# Substitutions in a minibinder against YukD

The target is YukD from Acetatifactor, possibly a single domain of it: MAANKAIITLNLVSMGISHDLEVPLDISANELCAALFQRYMPDRDSDVQQYYLKSERPIALLRGERTLREYGLRDGSVINITR

The starting design is a 94-residue minibinder: NRLMLAAIGFAYEFLKSDDMSFKEAVNMLKKMLEFAGKDKKYLKNNLKEIEKFLKDKKFLKEAKEYLGSDVSEETVENVRDSVLDLIKEIIKEQ

Co-folded model of the target and the binder:
Amino acid sequence: MAANKAIITLNLVSMGISHDLEVPLDISANELCAALFQRYMPDRDSDVQQYYLKSERPIALLRGERTLREYGLRDGSVINITR
Amino acid sequence: NRLMLAAIGFAYEFLKSDDMSFKEAVNMLKKMLEFAGKDKKYLKNNLKEIEKFLKDKKFLKEAKEYLGSDVSEETVENVRDSVLDLIKEIIKEQ
């Protein structure tokens, strides 16, 4: 069965906080960034563009138009919001 | 190209650790490429050729060998894409 979604661990590195969440694999990394930054980095911060997503399992820099599936994200992947 | 393999190694280390921010990584790669004679103007004018070279299967095989046998092909491709991301960011800087 080809999964449309994956359960990943999201780490907000600067806060030391983790969440498990389900993400659709067929959205772009830019779309994921936008959604996560809106939800978890709500932003009165004048340095807002200084956050990035790095993954583990596999290692990647998540940005641009490639989909999460194309980066290889899957159940058990880790996504770190970091600077 | 030995320069692009060095860029692969740099990007891999950047992605593996928390020692360096993305902005710092962009600046460090920029300096490394400038030292090798590949300044912002060169990168902007040759971006398509650089992208074609980095995506070539022969180069990806060399990059995998460079990073080590325990690094998956999937990870090598992701690291290659981050090199491109860093280069594109260098070009965007004023």

All structures here are predicted, and every binding outcome is inferred from them rather than measured.

The site centres on a hydrophobic stretch of target loop, P58, I59, A60 and L61, bordered by Y52, Y71 and the basic residues K54, R63 and R66. From the binder's first helix, L15 lies against this stretch, while F22 in helix 2 meets target Y52, L61 and R63. Binder helix 5 presents a row of polar side chains: E74, N78, D81, S82, D85 and E89. Each candidate is made from the running best, initially the starting design, and compared with it.

## F22E

Here F22E lowers predicted binding. The binder's phenylalanine rests against target Y52, L61 and R63, and with glutamate the complex can no longer be modelled confidently. A carboxylate might pair with R63, but that apparently cannot replace the ring's hydrophobic packing. F22 stays.

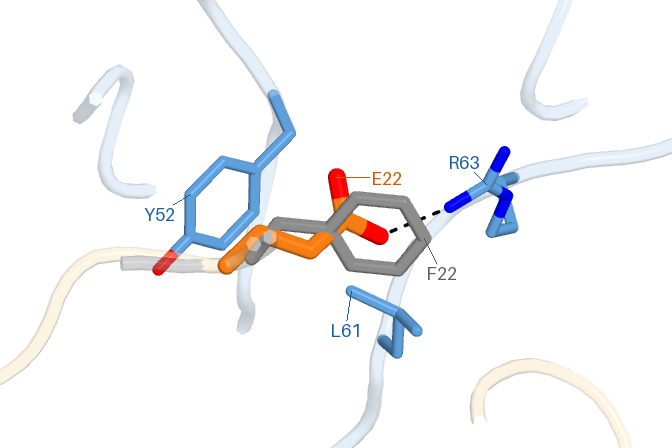
F22E, with the old side chain in gray, the new one in orange and target Y52, L61 and R63 in blue. The close-ups each come from a single predicted structure, whose polar contacts are dashed; a bond that most other predictions lack is treated as absent in the text.

## D70E

With D70E in place, predicted binding stays about level. Neither acid at this binder loop position makes a lasting contact with the target. Binder D85 loses its packing against target L61, at no evident cost. The substitution is not carried forward.

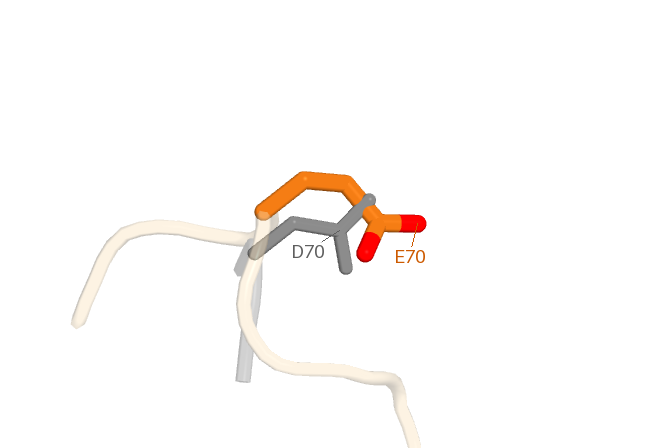
D70E, with no target residue near enough to draw.

## S21Q

The modelled interaction of the S21Q variant roughly keeps the strength of the running best. This binder loop serine only grazes target R83, whereas the longer glutamine lies against it. The added contact seems too peripheral to matter, and S21 is retained.

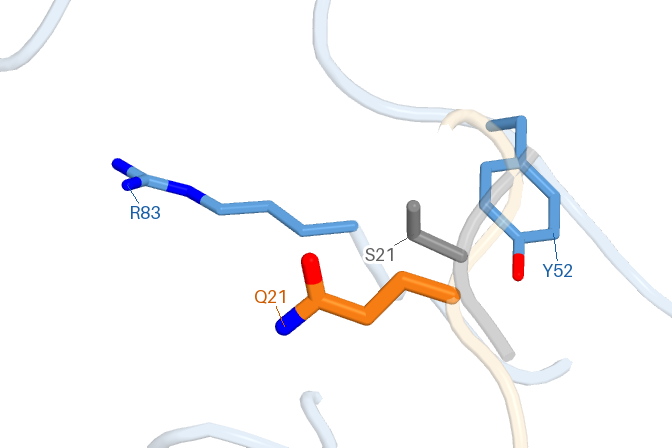
S21Q beside target Y52 and R83.

## S82H/D85E

Should S82H/D85E be adopted, the target is expected to be held far more weakly. In binder helix 5, S82 touches target L61, and D85 touches both L61 and R63. The candidate has no reliable docking geometry and is dropped. Larger side chains may crowd L61, though the two substitutions' effects cannot be separated.

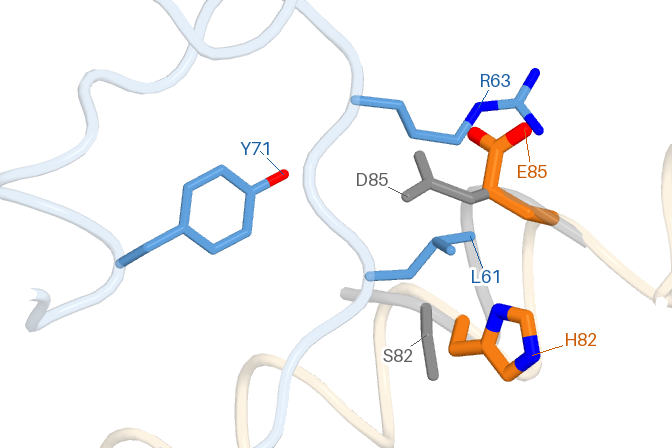
S82H/D85E with target L61, R63 and Y71.

## F22S

Here F22S sharply lowers predicted binding. Serine is too short to cover the surface that phenylalanine occupies on target Y52, L61 and R63, and the binder's placement becomes uncertain. It fares worse than glutamate, perhaps because even less nonpolar surface remains.

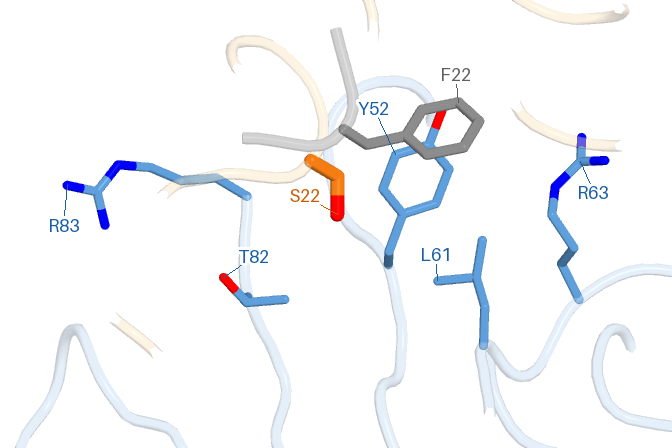
F22S among target Y52, L61, R63, T82 and R83.

## E13K

With E13K in place, computed binding is essentially level. In binder helix 1, neither glutamate nor lysine engages the target consistently, which probably explains why the charge reversal is tolerated. The running best keeps E13.

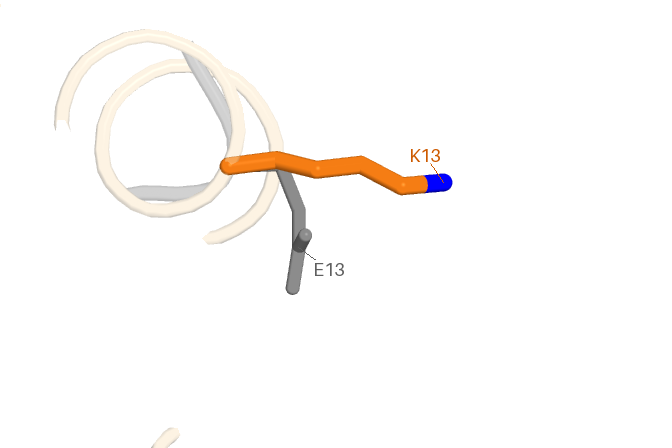
E13K, with no target residue in drawing range.

## E74A/N78S

The predicted interaction of the E74A/N78S variant loses strength against the running best. Binder E74 lies against target P58 and forms a salt bridge with target R74. Binder N78 hydrogen-bonds to the backbone of target I59 and Y71 and touches A60. With both shortened, no dependable complex emerges, and the loss cannot be assigned to either alone.

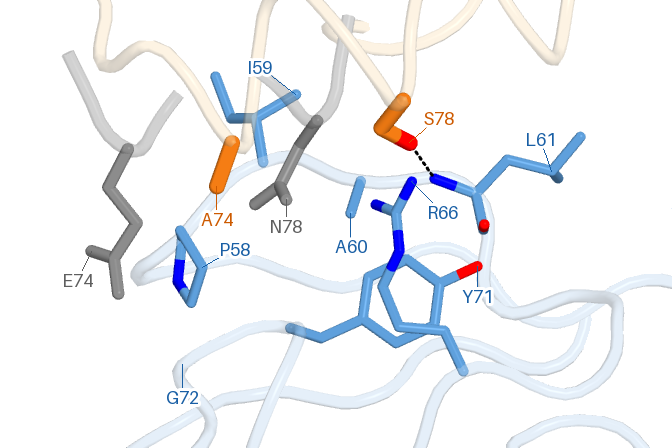
E74A/N78S facing target P58 to L61, R66, Y71 and G72.

## N78D

Should N78D be adopted, the modelled hold on the target will be much weaker. Asparagine's amide can donate hydrogen bonds to the backbone of target I59 and Y71. Aspartate has nearly the same shape but cannot donate, and would presumably face carbonyl oxygens with a negative charge. The binder loses its defined placement, so N78 stays.

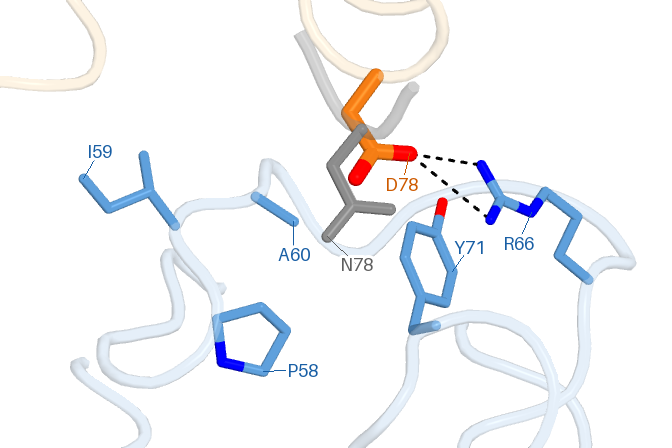
N78D with target P58, I59, A60, R66 and Y71.

## D81N

Here D81N keeps predicted binding about steady. In binder helix 5, asparagine still leans on target R66 but gives up aspartate's salt bridge, and binder D85 slips off target L61. That ion pair therefore appears dispensable. The substitution is not kept.

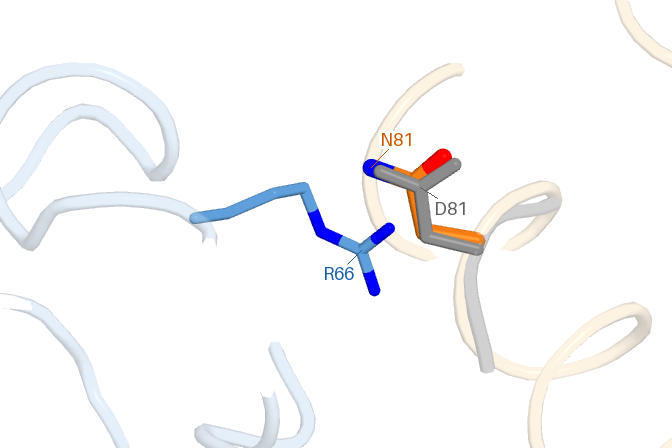
D81N next to target R66.

## F22Q

With F22Q in place, predicted binding falls. The ring's contacts with target Y52, L61 and R63 give way to an uncertain complex. Since neutral glutamine suffers much as glutamate does, the likely problem is the missing hydrophobic ring more than charge.

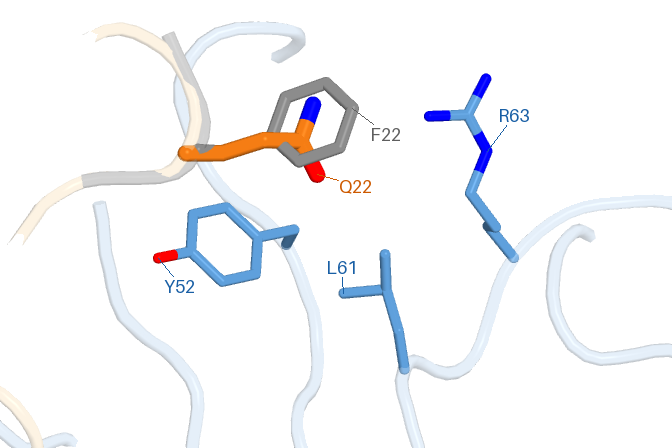
F22Q against target Y52, L61 and R63.

## N78I/D85Y

The computed interaction of the N78I/D85Y variant is far weaker than that of the running best. Isoleucine cannot reproduce N78's hydrogen bonds to the backbone of target I59 and Y71, and tyrosine adds bulk where D85 meets target L61 and R63. Either could be responsible, and there is no trustworthy model of the complex to decide between them.

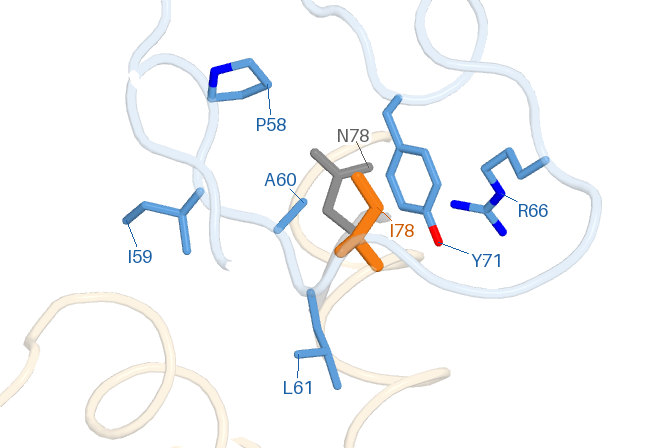
The N78I substitution of the pair, with target P58 to L61, R66 and Y71.

## E74Q

Should E74Q be adopted, the target is predicted to be held far more tightly. The binder's glutamate touches target P58 and pairs with target R74. Glutamine instead hydrogen-bonds to the backbone of target E70 and Y71 and settles against Y71 and G72. Binder Y12 and T75 also gain contact with target I59.

Target E70 and Y71 sit at the end of a helix, where backbone carbonyls are typically free to accept hydrogen bonds. An amide plausibly suits that spot much better than a carboxylate, even at the price of a salt bridge. This candidate becomes the running best.

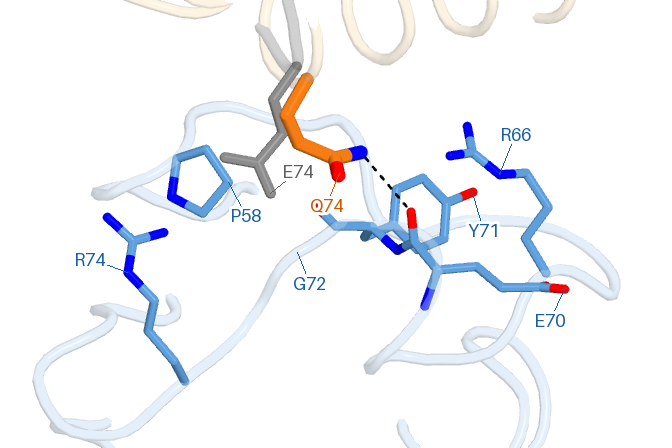
E74Q with target P58, R66, E70, Y71, G72 and R74.

## F22L/N78D

Here F22L/N78D greatly lowers predicted binding. In the running best, F22 has its usual packing plus a main-chain hydrogen bond to target R83, while N78 bonds to the backbone of target I59 and Y71. The candidate cannot be placed reliably. N78D was already very damaging alone, so this says little about leucine at 22.

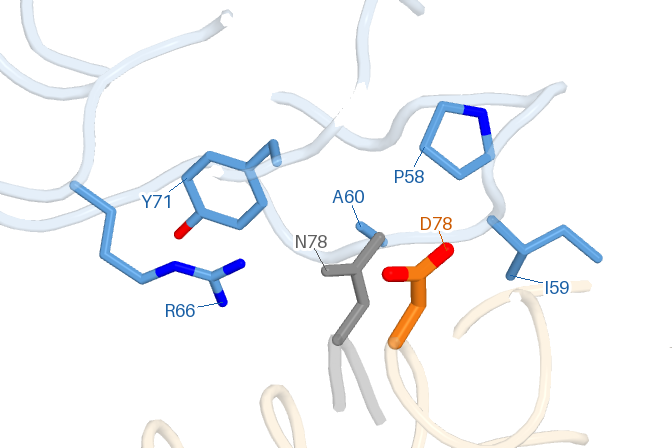
The N78D substitution of the pair, near target P58, I59, A60, R66 and Y71.

## D85V

With D85V in place, predicted binding rises. Valine meets the same target residues as aspartate, L61 and R63, but its methyl groups are probably a better match for leucine and the aliphatic stem of arginine.

Helix 1 adjusts too: binder F14 reaches target Y52, binder K16 touches target I59, and the backbone hydrogen bond to target K54 passes from F14 to L15. Binder T75 leaves I59. D85V joins E74Q in the running best.

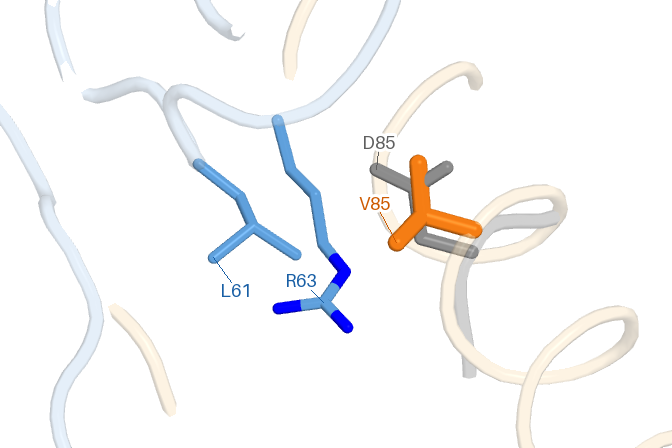
D85V against target L61 and R63.

## E89R

The modelled interaction of the E89R variant loses strength against the running best. Binder E89 forms a salt bridge with target R63, whereas arginine puts two positive charges close together. Repulsion is the likely cause, and the losses extend further: binder L15 gives up its hydrogen bond to target K54, and binder K16 and F22 lose contact with target I59 and L61, respectively. E89 stays.

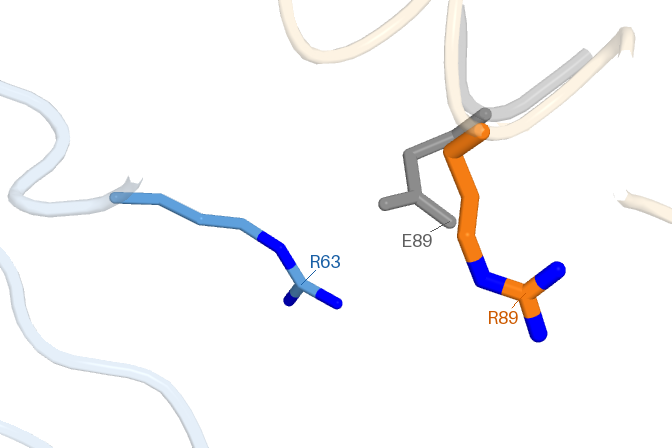
E89R beside target R63.

## Y12F

Should Y12F be adopted, the target is expected to be held about equally tightly. Either ring in binder helix 1 merely brushes target I59, so the hydroxyl seems to contribute little. Y12 is retained.

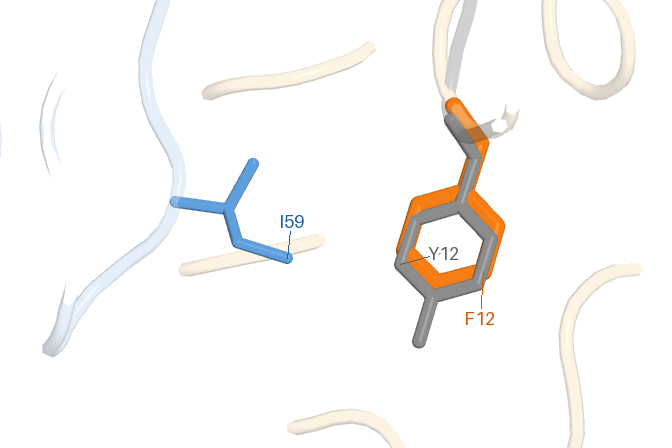
Y12F near target I59.

## L15F

Here L15F lowers predicted binding severely. Phenylalanine keeps leucine's contacts with target K54, I59, A60 and L61, but the backbone hydrogen bond to K54 disappears, as does binder K16's contact with I59. The larger, rigid ring may prop the end of helix 1 away from the target.

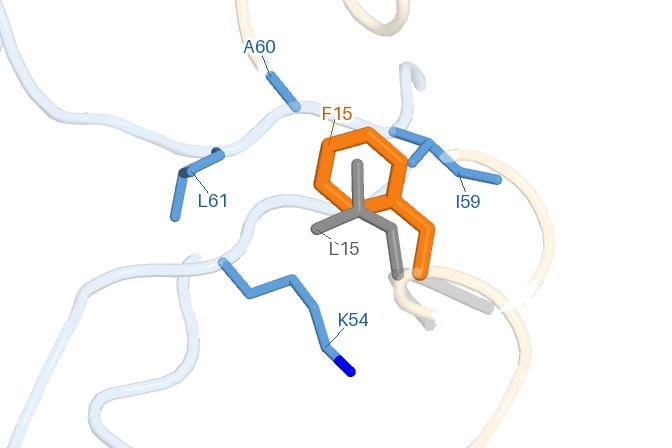
L15F among target K54, I59, A60 and L61.

## L15M

With L15M in place, computed binding falls. Methionine keeps target I59 and A60 but loses the packing against K54 and L61 and the hydrogen bond to K54. Binder F14 takes over that bond and touches L61, perhaps softening the loss. Leucine's compact, branched shape appears to fit better than either replacement, and it stays.

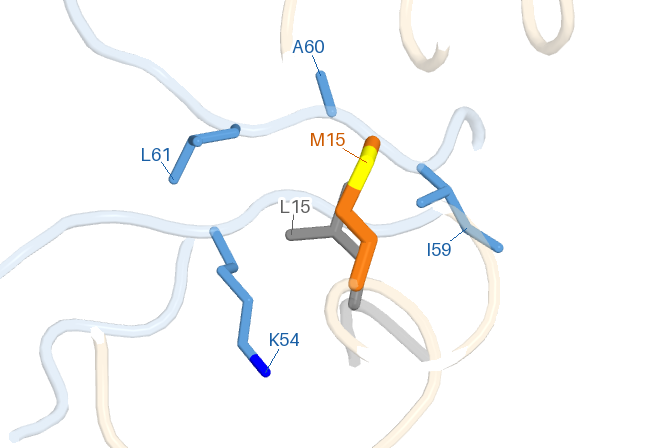
L15M with target K54, I59, A60 and L61.

## R2S/K92E

The predicted interaction of the R2S/K92E variant gains strength over the running best. Neither binder position, in helices 1 and 5, has a persistent target contact before or after, so contacts do not explain the gain. A more negative binder might suit this basic site, but that is conjecture, and neither substitution is tested alone. Both are carried forward.

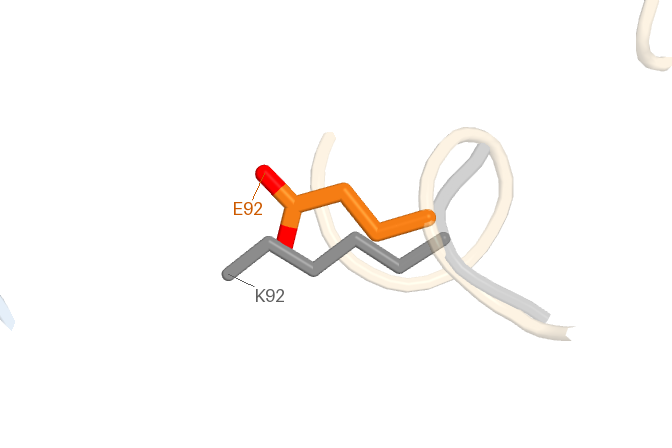
The K92E substitution of the pair, with no target residue close enough to draw.

## The resulting design

The overall best is R2S/E74Q/D85V/K92E, which has a confidently modelled interface and is predicted to bind far better than the starting design.

Its sequence is: NSLMLAAIGFAYEFLKSDDMSFKEAVNMLKKMLEFAGKDKKYLKNNLKEIEKFLKDKKFLKEAKEYLGSDVSEQTVENVRDSVLVLIKEIIEEQ

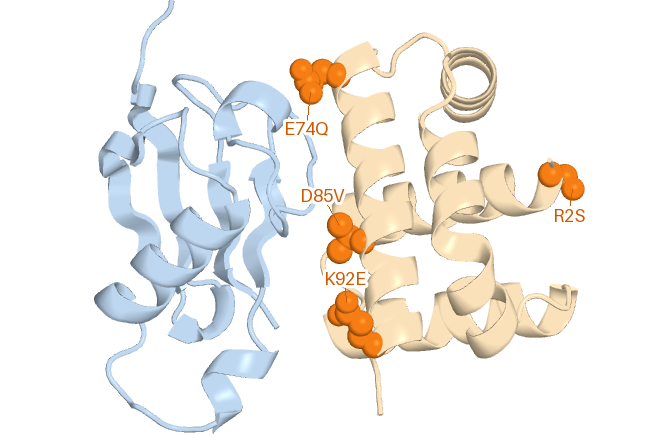
The whole final complex, with the target in pale blue, the binder in pale orange and the substituted side chains as orange spheres.

## What YukD wants from a binder

The predictions favor closely fitted hydrophobic side chains around target I59 to L61: leucine at binder position 15, phenylalanine at 22 and valine at 85. They disfavor polar replacements at 22, and phenylalanine or methionine at 15. Keeping binder S82 small looks prudent, although the evidence comes only from a double substitution.

They also favor neutral amides facing the target's backbone, with binder Q74 bonding to target E70 and Y71, and binder N78 to target I59 and Y71. At either position the corresponding acid is predicted to bind far more weakly.

Charge preferences depend on position. An acid at binder 89, opposite target R63, is favored over arginine, while the salt bridge from binder D81 to target R66 seems optional. The final model also pairs binder D18 with target K54, a contact no substitution tests. Binder positions 12, 13, 21 and 70 tolerate the changes tried, and away from the interface the predictions favor S2 and E92 as a pair.